Side-chain edits in an antibody Fv directed at a Variovorax winged helix protein

The surface covered by this antibody Fv lay across helices, strands and loops of a winged helix DNA-binding domain-containing protein from Variovorax. It combined a group of glutamates, accessible stretches of backbone and a patch of nonpolar side chains. All structures and outcomes described here were computed by a predictive model, and real binding may differ.

Target sequence: MPLYFLMKLKHVQLPLRVNTPEEIRLVSVLKATGLIEAEIHALESIGRYIPSQAATVICITEEGTAKLDSWIGDRAPIRRRA

Starting Fv sequences: VH: QVQLQESGPGLVKPSETLSLTCTVSGFSVSDHRLHWVRQAPGKGLEWLGVILPSGSTEYNTPFTSRLTISVDTSKNQFSLKLSSVTAADTAVYYCARRYLMALDHWGQGTLVTVSS VL: EIVLTQSPDFQSVTPKEKVTITCRASQSVNHLLHWYQQKPDQSPKLLIKHISQLESGIPSRFSGSGSGTDFTLTINSLEAEDAATYYCQQSKSLPWTFGQGTKLEIK

Predicted starting complex, target first:
């Protein structure tokens, strides 16, 4: 799931604002693992359980690009032509 | 509070190695991408390179053969070594932290003079 | 590599005037264009990231605009402490590059 979301980010224009809880969770995971740079917004002064939240994906990092390249390479290995 | 501080010798002889250390506080060197930038006296800013949390580095093209950036996580420091220096390497050297693809915090800078 | 060209190189200005500094990129830098202020004998200070986002503590007289290859830093009522050199910087592509700088002096 996070790597699929990271692949999706590669093909969209950044910055990208996301508002759903699932997308914010995926952004948080990718940010915490260093694969993207992103900002998690408190749309109001958060100190409570249920304020509206959003996240903005700024870019895919050097590590994120390398992770995608490794992941794609593992799924489509090089074959010799006969 | 985020702080970066450069340290090292202010005078280096030609052909020798310039060596600087950046000591940071308020964040861990293992969690951020960390950059070196320099500025020759009276001139503009020149990006030198970056070290990633993985330990991987990227260097500006003119410096690929002479520049080494490294990190010491136990001391919360990262370092710059520039070999075979000439007078053209005289500059103020800055360490800086990346946040959201910008350099949001900079050290005070340290002048390094390359002279006989 | 992406070349950033600032204009003007130097400007002598009167307090309370509006000041405009431009930055032109040799190719698109998307949103990854930032502005720094450097006062004499000080390190650079991030003013604006991502074209138009002011950093915390930066006065609202500073603003940024533009897109793609053409960017502008505006100081909407110059104050004496704004005398400094201003740099644009792109982080779209390695190597990261800075503009050559624009020096503002007070008349």
């Amino acid at each position: 799931m996070p790597l699929y979301f990271l692949m999706k980010l590669k093909h969209v224009q950044l910055p990208l604002r996301v508002n759903t809880p699932e997308e914010i969770r995926l952004v948080s995971v990718l940010k915490a693992t260093g694969l993207i740079e992103a900002e998690i917004h408190a749309l109001e002064s958060i100190g409570r359980y249920i304020p509206s939240q959003a996240a903005t994906v700024i870019c895919i990092t050097e590590e994120g690009t390398a992770k995608l390249d490794s992941w794609i390479g593992d799924r489509a290995p090089i074959r010799r032509r006969a | 509070q985020v702080q970066l501080q450069e340290s090292g010798p202010g005078l280096v002889k030609p052909s020798e190695t310039l060596s600087l250390t950046c000591t940071v506080s308020g964040f861990s060197v293992s969690d951020h991408r960390l950059h070196w930038v320099r500025q020759a006296p009276g001139k503009g800013l020149e990006w030198l390179g970056v070290i990633l949390p993985s330990g991987s580095t990227e260097y500006n093209t003119p410096f690929t053969s002479r520049l080494t950036i490294s990190v010491d996580t136990s001391k919360n420091q990262f370092s710059l070594k520039l070999s075979s220096v000439t007078a053209a390497d005289t500059a103020v050297y800055y360490c800086a932290r990346r946040y959201l693809m910008a350099l949001d915090h900079w050290g005070q800078g340290t002048l390094v003079t390359v002279s006989s | 590599e992406i070349v950033l060209t600032q204009s003007p190189d130097f400007q002598s200005v009167t307090p309370k005037e509006k000041v405009t500094i431009t930055c032109r990129a040799s190719q698109s830098v998307n949103h990854l264009l930032h502005w720094y202020q450097q006062k004499p004998d000080q390190s650079p200070k991030l003013l604006i990231k991502h074209i138009s986002q002011l950093e915390s503590g930066i006065p609202s007289r500073f603003s940024g605009s533009g897109s793609g290859t053409d960017f502008t830093l505006t100081i909407n009522s110059l104050e004496a402490e704004d005398a400094a050199t201003y740099y644009c910087q792109q982080s779209k592509s390695l190597p990261w590059t800075f503009g050559q700088g624009t020096k503002l002096e007070i008349k």

Residues were numbered sequentially along each chain, without an antibody numbering scheme. In the starting model, the heavy chain faced the acidic region around target Glu37, Glu62 and Glu63, while the light chain lay against target Leu14, Pro15 and Ile58. Each mutant was made from and compared with the baseline, meaning the best design up to that point.

Heavy-chain Arg98Asp, in CDR-H3, left computed binding about the same and was not kept. The arginine had formed salt bridges with target Glu37 and Glu62, whereas the mutant could not be placed reliably on the target. An aspartate would ordinarily be repelled by these glutamates, so the contacts did not explain the neutral result.

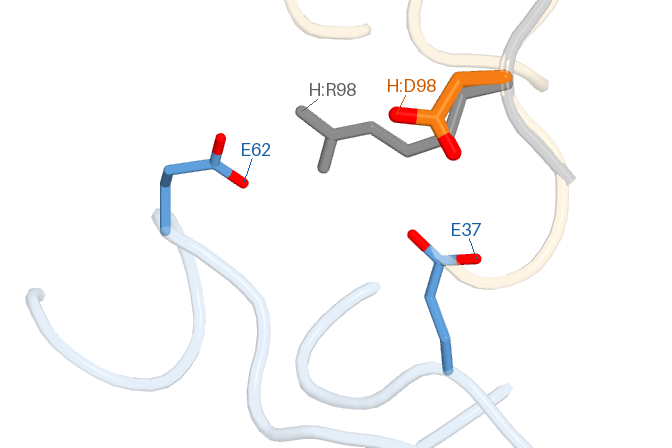
Heavy-chain Arg98Asp is overlaid on the baseline pose, with the old side chain in gray, the new one in orange and target Glu37 and Glu62 in blue. Dashes in these pictures mark polar contacts in a single prediction; some don't hold up in repeat predictions, and the text doesn't count them.

The heavy-chain Arg98Lys mutant was predicted to bind more weakly. Lysine retained the positive charge that had paired with target Glu37 and Glu62, but its placement was uncertain. Charge alone was evidently a poor guide to this position.

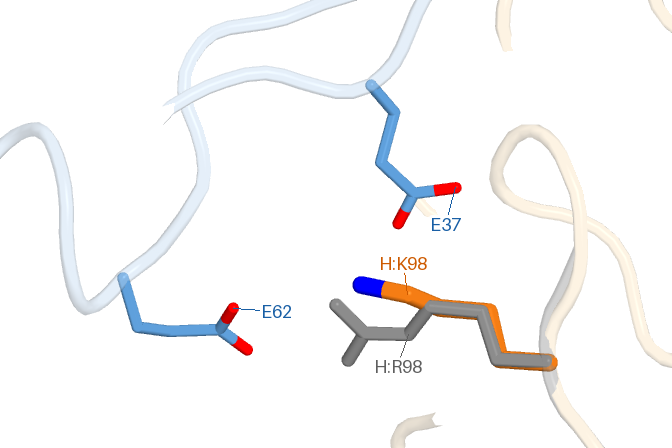
Heavy-chain Arg98Lys is superimposed on the baseline pose beside target Glu37 and Glu62.

In CDR-H1, heavy-chain Arg33Thr was expected to hurt binding. The arginine had donated a hydrogen bond to the backbone of target Gly34, rested against Thr61 and formed a salt bridge with Glu63. No dependable geometry emerged for the mutant, but a short, neutral threonine probably could not span the same residues.

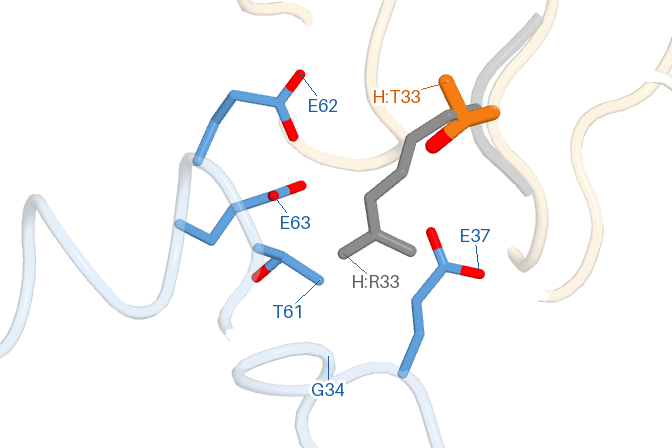
Heavy-chain Arg33Thr is laid onto the baseline pose with target Gly34, Thr61 and Glu63.

With heavy-chain Arg98Asn, computed binding went down. A neutral amide could not reproduce the arginine's salt bridges to target Glu37 and Glu62, and the model left its position unresolved. Losing those bridges could not be the whole explanation, since aspartate had been tolerated.

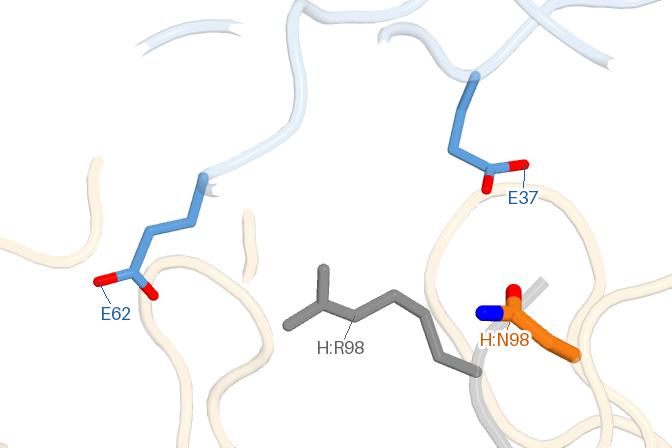
Heavy-chain Arg98Asn is shown with target Glu37 and Glu62.

The light-chain Lys92Gly mutant, altered in CDR-L3, was expected to be a stronger binder and became the baseline. Neither lysine nor glycine made a persistent contact with the target, so the gain had no direct explanation at the interface. Glycine removed a charge and allowed more backbone conformations, either of which might have acted indirectly.

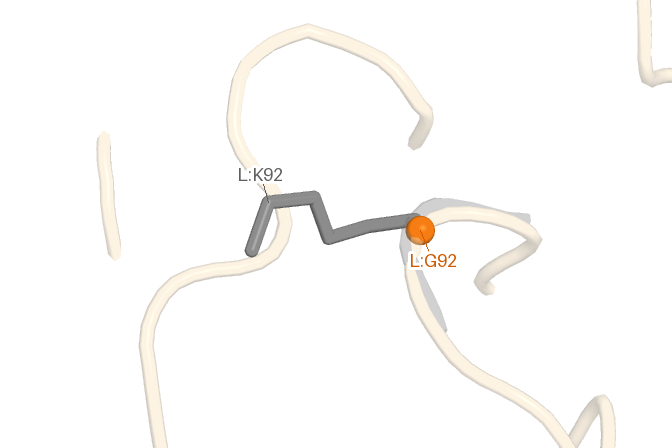
Light-chain Lys92Gly is shown with no target residue near enough to be drawn.

Light-chain Leu32Tyr, in CDR-L1, was predicted to make the Fv bind far more weakly. The leucine had only grazed target Ile58, and the tyrosine mutant had no well-defined bound arrangement. One possible reading was that the site, although lightly engaged, lacked room for a rigid aromatic ring.

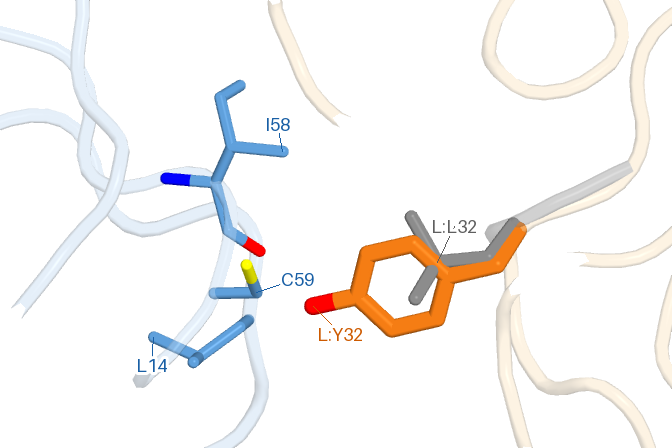
Light-chain Leu32Tyr is overlaid on the baseline pose near target Leu14, Ile58 and Cys59.

Computed binding fell sharply with heavy-chain Arg33His. The arginine had reached target Gly34, Thr61 and Glu63, while the histidine's contacts could not be assigned with confidence. Histidine is shorter and mostly uncharged at neutral pH, which suggested, as threonine had, a need for length and positive charge here.

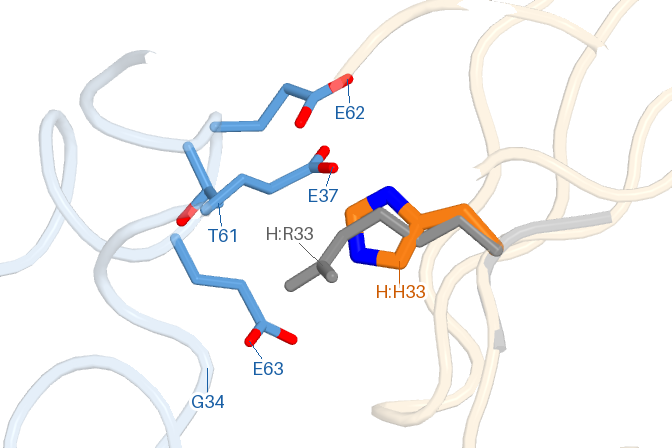
Heavy-chain Arg33His is superimposed on the baseline pose with target Gly34, Thr61 and Glu63.

Heavy-chain Leu100Val, in CDR-H3, made no appreciable difference to predicted binding, and leucine was retained. Both residues formed a hydrogen bond to target Glu37 through their own backbone. The leucine side chain lay along target Glu37, Ala38 and Glu39, whereas valine leaned against Ile58. One set of packing contacts appeared to have compensated for the other.

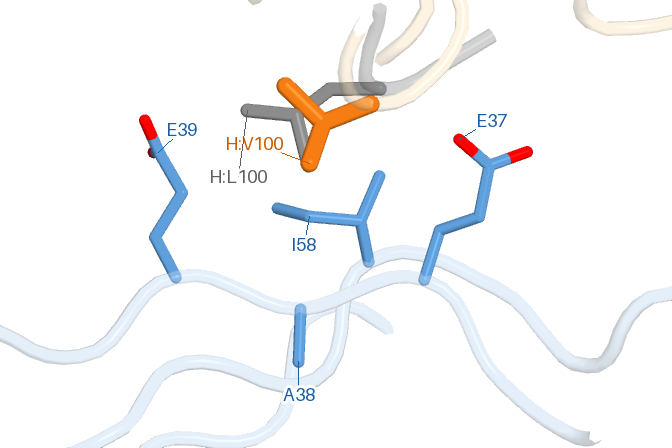
Heavy-chain Leu100Val is shown among target Glu37, Ala38, Glu39 and Ile58.

The heavy-chain Pro53Arg mutant, altered in CDR-H2, was predicted to bind more tightly, and the edit was carried forward alongside light-chain Lys92Gly. Proline had made no lasting contact, but arginine formed a hydrogen bond to the backbone of target Ala32, a helical residue. Its long side chain, tipped with hydrogen-bond donors, was well suited to reaching a backbone carbonyl, and its charge may have complemented the acidic surroundings.

Other contacts shifted as well. Heavy-chain Arg33 gained a salt bridge with target Glu37 as heavy-chain Arg98 lost its own, and heavy-chain Leu100 gave up both its backbone hydrogen bond to target Glu37 and its contact with Ala38. The improvement was therefore probably the net result of several changes.

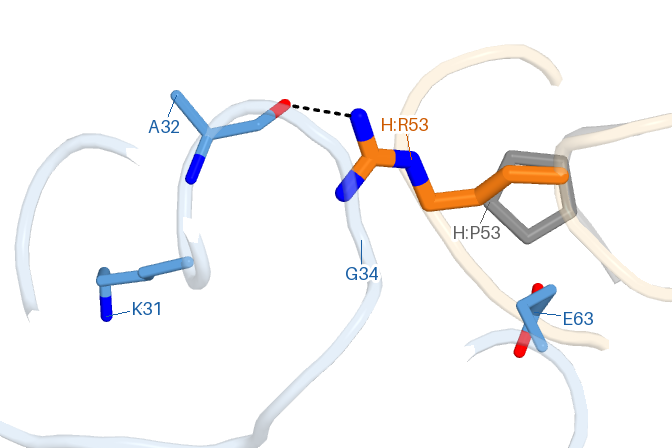
Heavy-chain Pro53Arg is shown with target Lys31, Ala32, Gly34 and Glu63.

Heavy-chain Met101Ala, in CDR-H3, gave what was expected to be a much stronger binder and was added to the baseline. In the preceding design, methionine had been in contact with target Glu37 and Cys59. Alanine gave up that packing but formed a hydrogen bond from its backbone to target Glu37, as methionine had in the starting model. Neighbouring heavy-chain Leu100 recovered its backbone bond to target Glu37 and its contact with Ala38, while heavy-chain Arg33 lost its salt bridge to target Glu37. The smaller side chain plausibly let the loop settle against the target strand, where backbone hydrogen bonding mattered more than bulk.

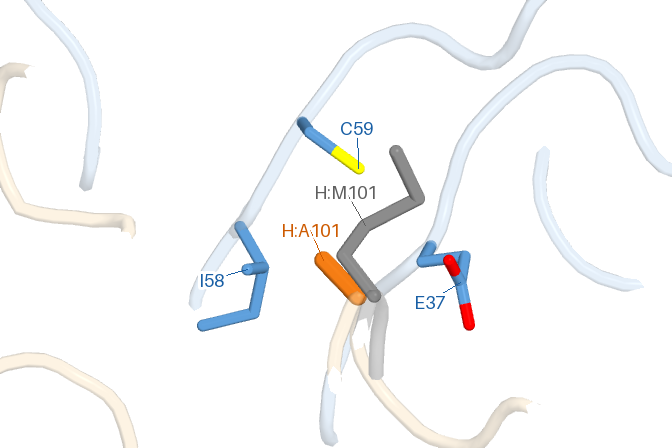
Heavy-chain Met101Ala is shown beside target Glu37, Ile58 and Cys59.

In CDR-L1, light-chain His31Leu was expected to hurt binding severely. Histidine had formed hydrogen bonds to the backbone of target Leu14 and Ile58 while nestling against Leu14, Pro15 and Ile58. Leucine kept only the contact with target Pro15. Although the side chains of this patch were nonpolar, its backbone apparently needed a polar partner, which a hydrocarbon side chain could not supply.

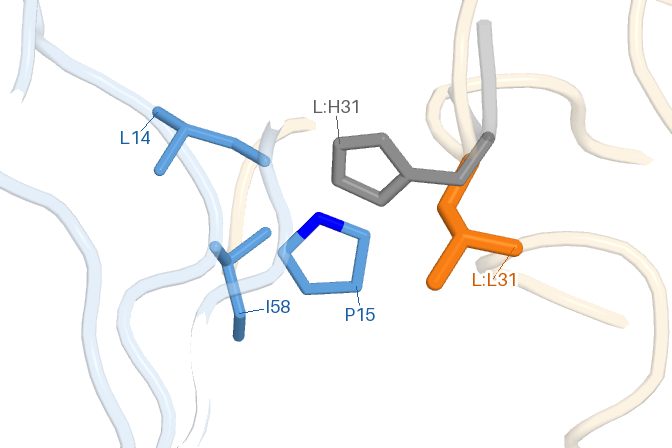
Light-chain His31Leu is shown against target Leu14, Pro15 and Ile58.

The heavy-chain Arg98Tyr mutant was expected to be a far weaker binder. In this baseline, arginine lay against target Glu37 and again formed salt bridges with both Glu37 and Glu62. The tyrosine mutant yielded no trustworthy arrangement. Its ring may have crowded the site, a difficulty that the small, tolerated aspartate would have avoided, although that mutant had been made on an earlier baseline.

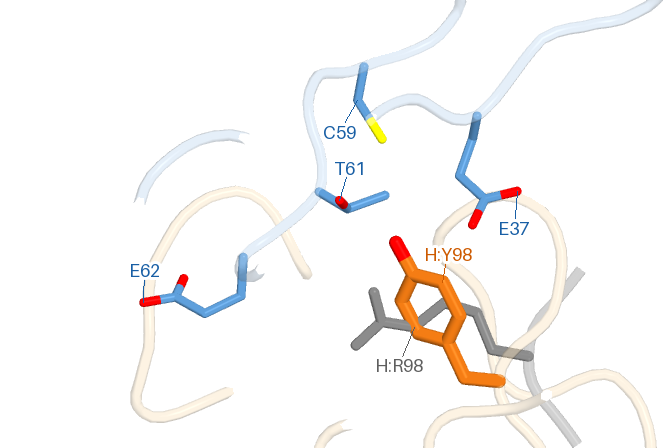
Heavy-chain Arg98Tyr is shown with target Glu37, Cys59, Thr61 and Glu62.

Heavy-chain Arg33Asn lowered computed binding. The arginine's interactions with target Gly34, Thr61 and Glu63 gave way to glancing contacts with Glu37 and Glu63. Heavy-chain Ser54 now sat against target Glu63 and formed hydrogen bonds to it, including through its backbone. However, heavy-chain Arg53 lost a backbone hydrogen bond to that glutamate, and heavy-chain Leu100 no longer rested on target Glu37. The serine's new contacts seemed insufficient to make up for these losses.

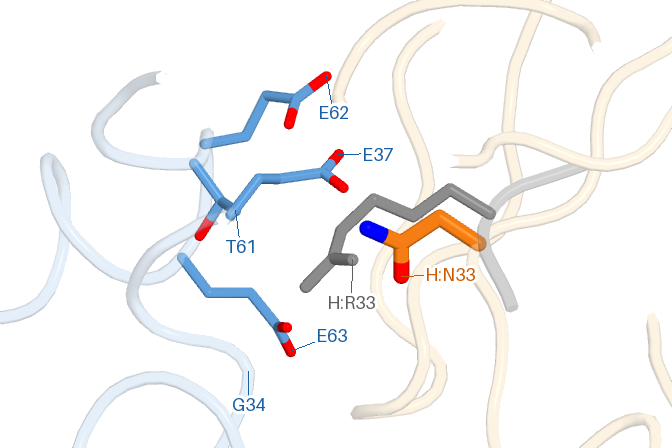
Heavy-chain Arg33Asn is shown among target Gly34, Glu37, Thr61, Glu62 and Glu63.

Predicted binding was essentially unchanged by light-chain Ser93Asp, in CDR-L3, and the edit was not adopted. Neither residue engaged the target consistently, in keeping with a peripheral position that could accommodate a negative charge.

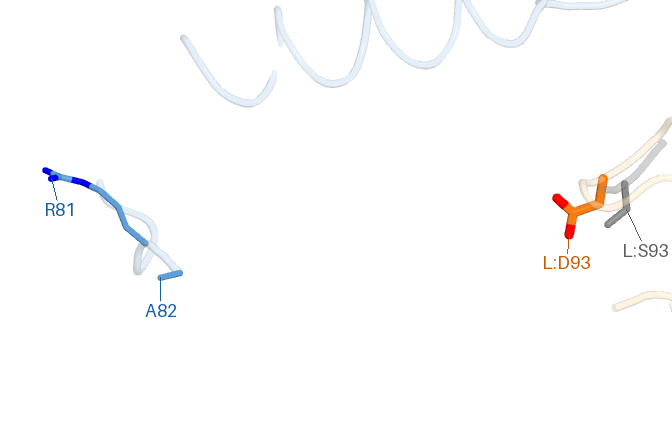
Light-chain Ser93Asp is shown with target Arg81 and Ala82.

The light-chain His50Val mutant, altered in CDR-L2, was predicted to bind more weakly. Histidine had lain against target Ile58, whereas valine merely brushed Pro15 and Ile58. Light-chain His31 also lost its packing against target Ile58. New contacts arose between heavy-chain Leu100 and target Ile58, and between light-chain Leu32 and target Cys59, but they apparently did not replace the cover provided by the histidine rings.

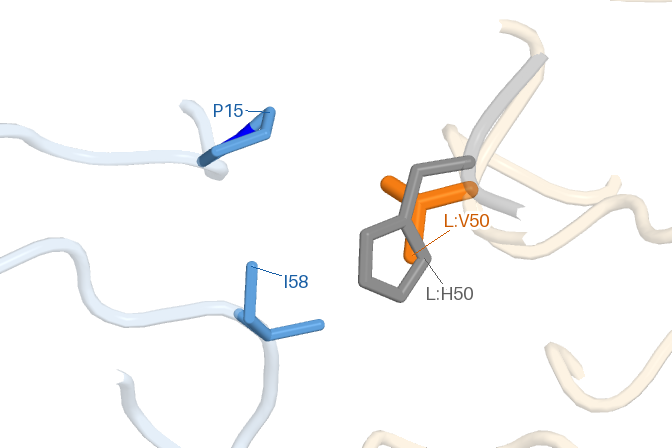
Light-chain His50Val is shown next to target Pro15 and Ile58.

The best design overall combined light-chain Lys92Gly with heavy-chain Pro53Arg + Met101Ala. It was predicted to bind far more tightly than the starting Fv, and its interface was modelled with confidence.

Final Fv sequences: VH: QVQLQESGPGLVKPSETLSLTCTVSGFSVSDHRLHWVRQAPGKGLEWLGVILRSGSTEYNTPFTSRLTISVDTSKNQFSLKLSSVTAADTAVYYCARRYLAALDHWGQGTLVTVSS VL: EIVLTQSPDFQSVTPKEKVTITCRASQSVNHLLHWYQQKPDQSPKLLIKHISQLESGIPSRFSGSGSGTDFTLTINSLEAEDAATYYCQQSGSLPWTFGQGTKLEIK

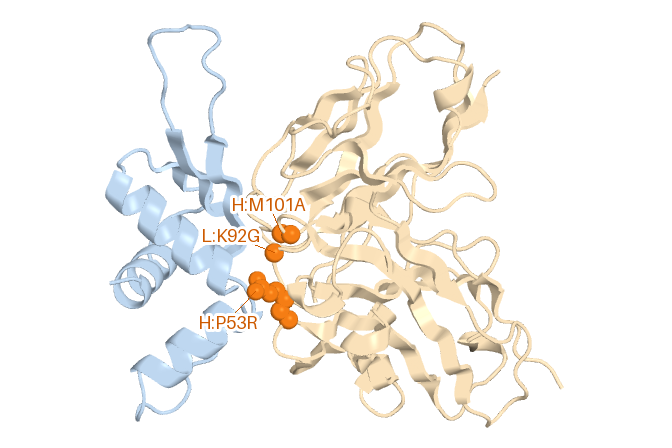
The whole final complex is shown with the target in pale blue, the Fv in pale orange and the edited positions as orange spheres.

Taken together, the predictions favoured a binder that met the target's glutamates and backbone with long hydrogen-bond donors. Heavy-chain Arg33, spanning target Gly34, Thr61 and Glu63, was preferred to every shorter replacement tried, and heavy-chain Arg53 extended the interface to the backbone of target Ala32. Heavy-chain Arg98 paired with target Glu37 and Glu62 and was preferred to lysine, asparagine and especially tyrosine, although the tolerance of aspartate remained unexplained. Heavy-chain Leu52 covered target Glu62 and Glu63 but was never varied. Along the target strand, the models favoured a CDR-H3 backbone bonded to target Glu37, with leucine or valine at heavy-chain position 100 and a small alanine in place of methionine at 101.

On the light-chain side, the predictions favoured histidine at position 31, where it combined packing with hydrogen bonds to the target backbone, and at position 50, where it covered target Ile58. Glycine was preferred to lysine at light-chain position 92 despite making no steady contact. The changes to avoid, according to the models, were shortening heavy-chain Arg33, introducing a bulky tyrosine at heavy-chain position 98 or light-chain position 32, and exchanging either of those histidines for an aliphatic residue merely because the facing target side chains were nonpolar.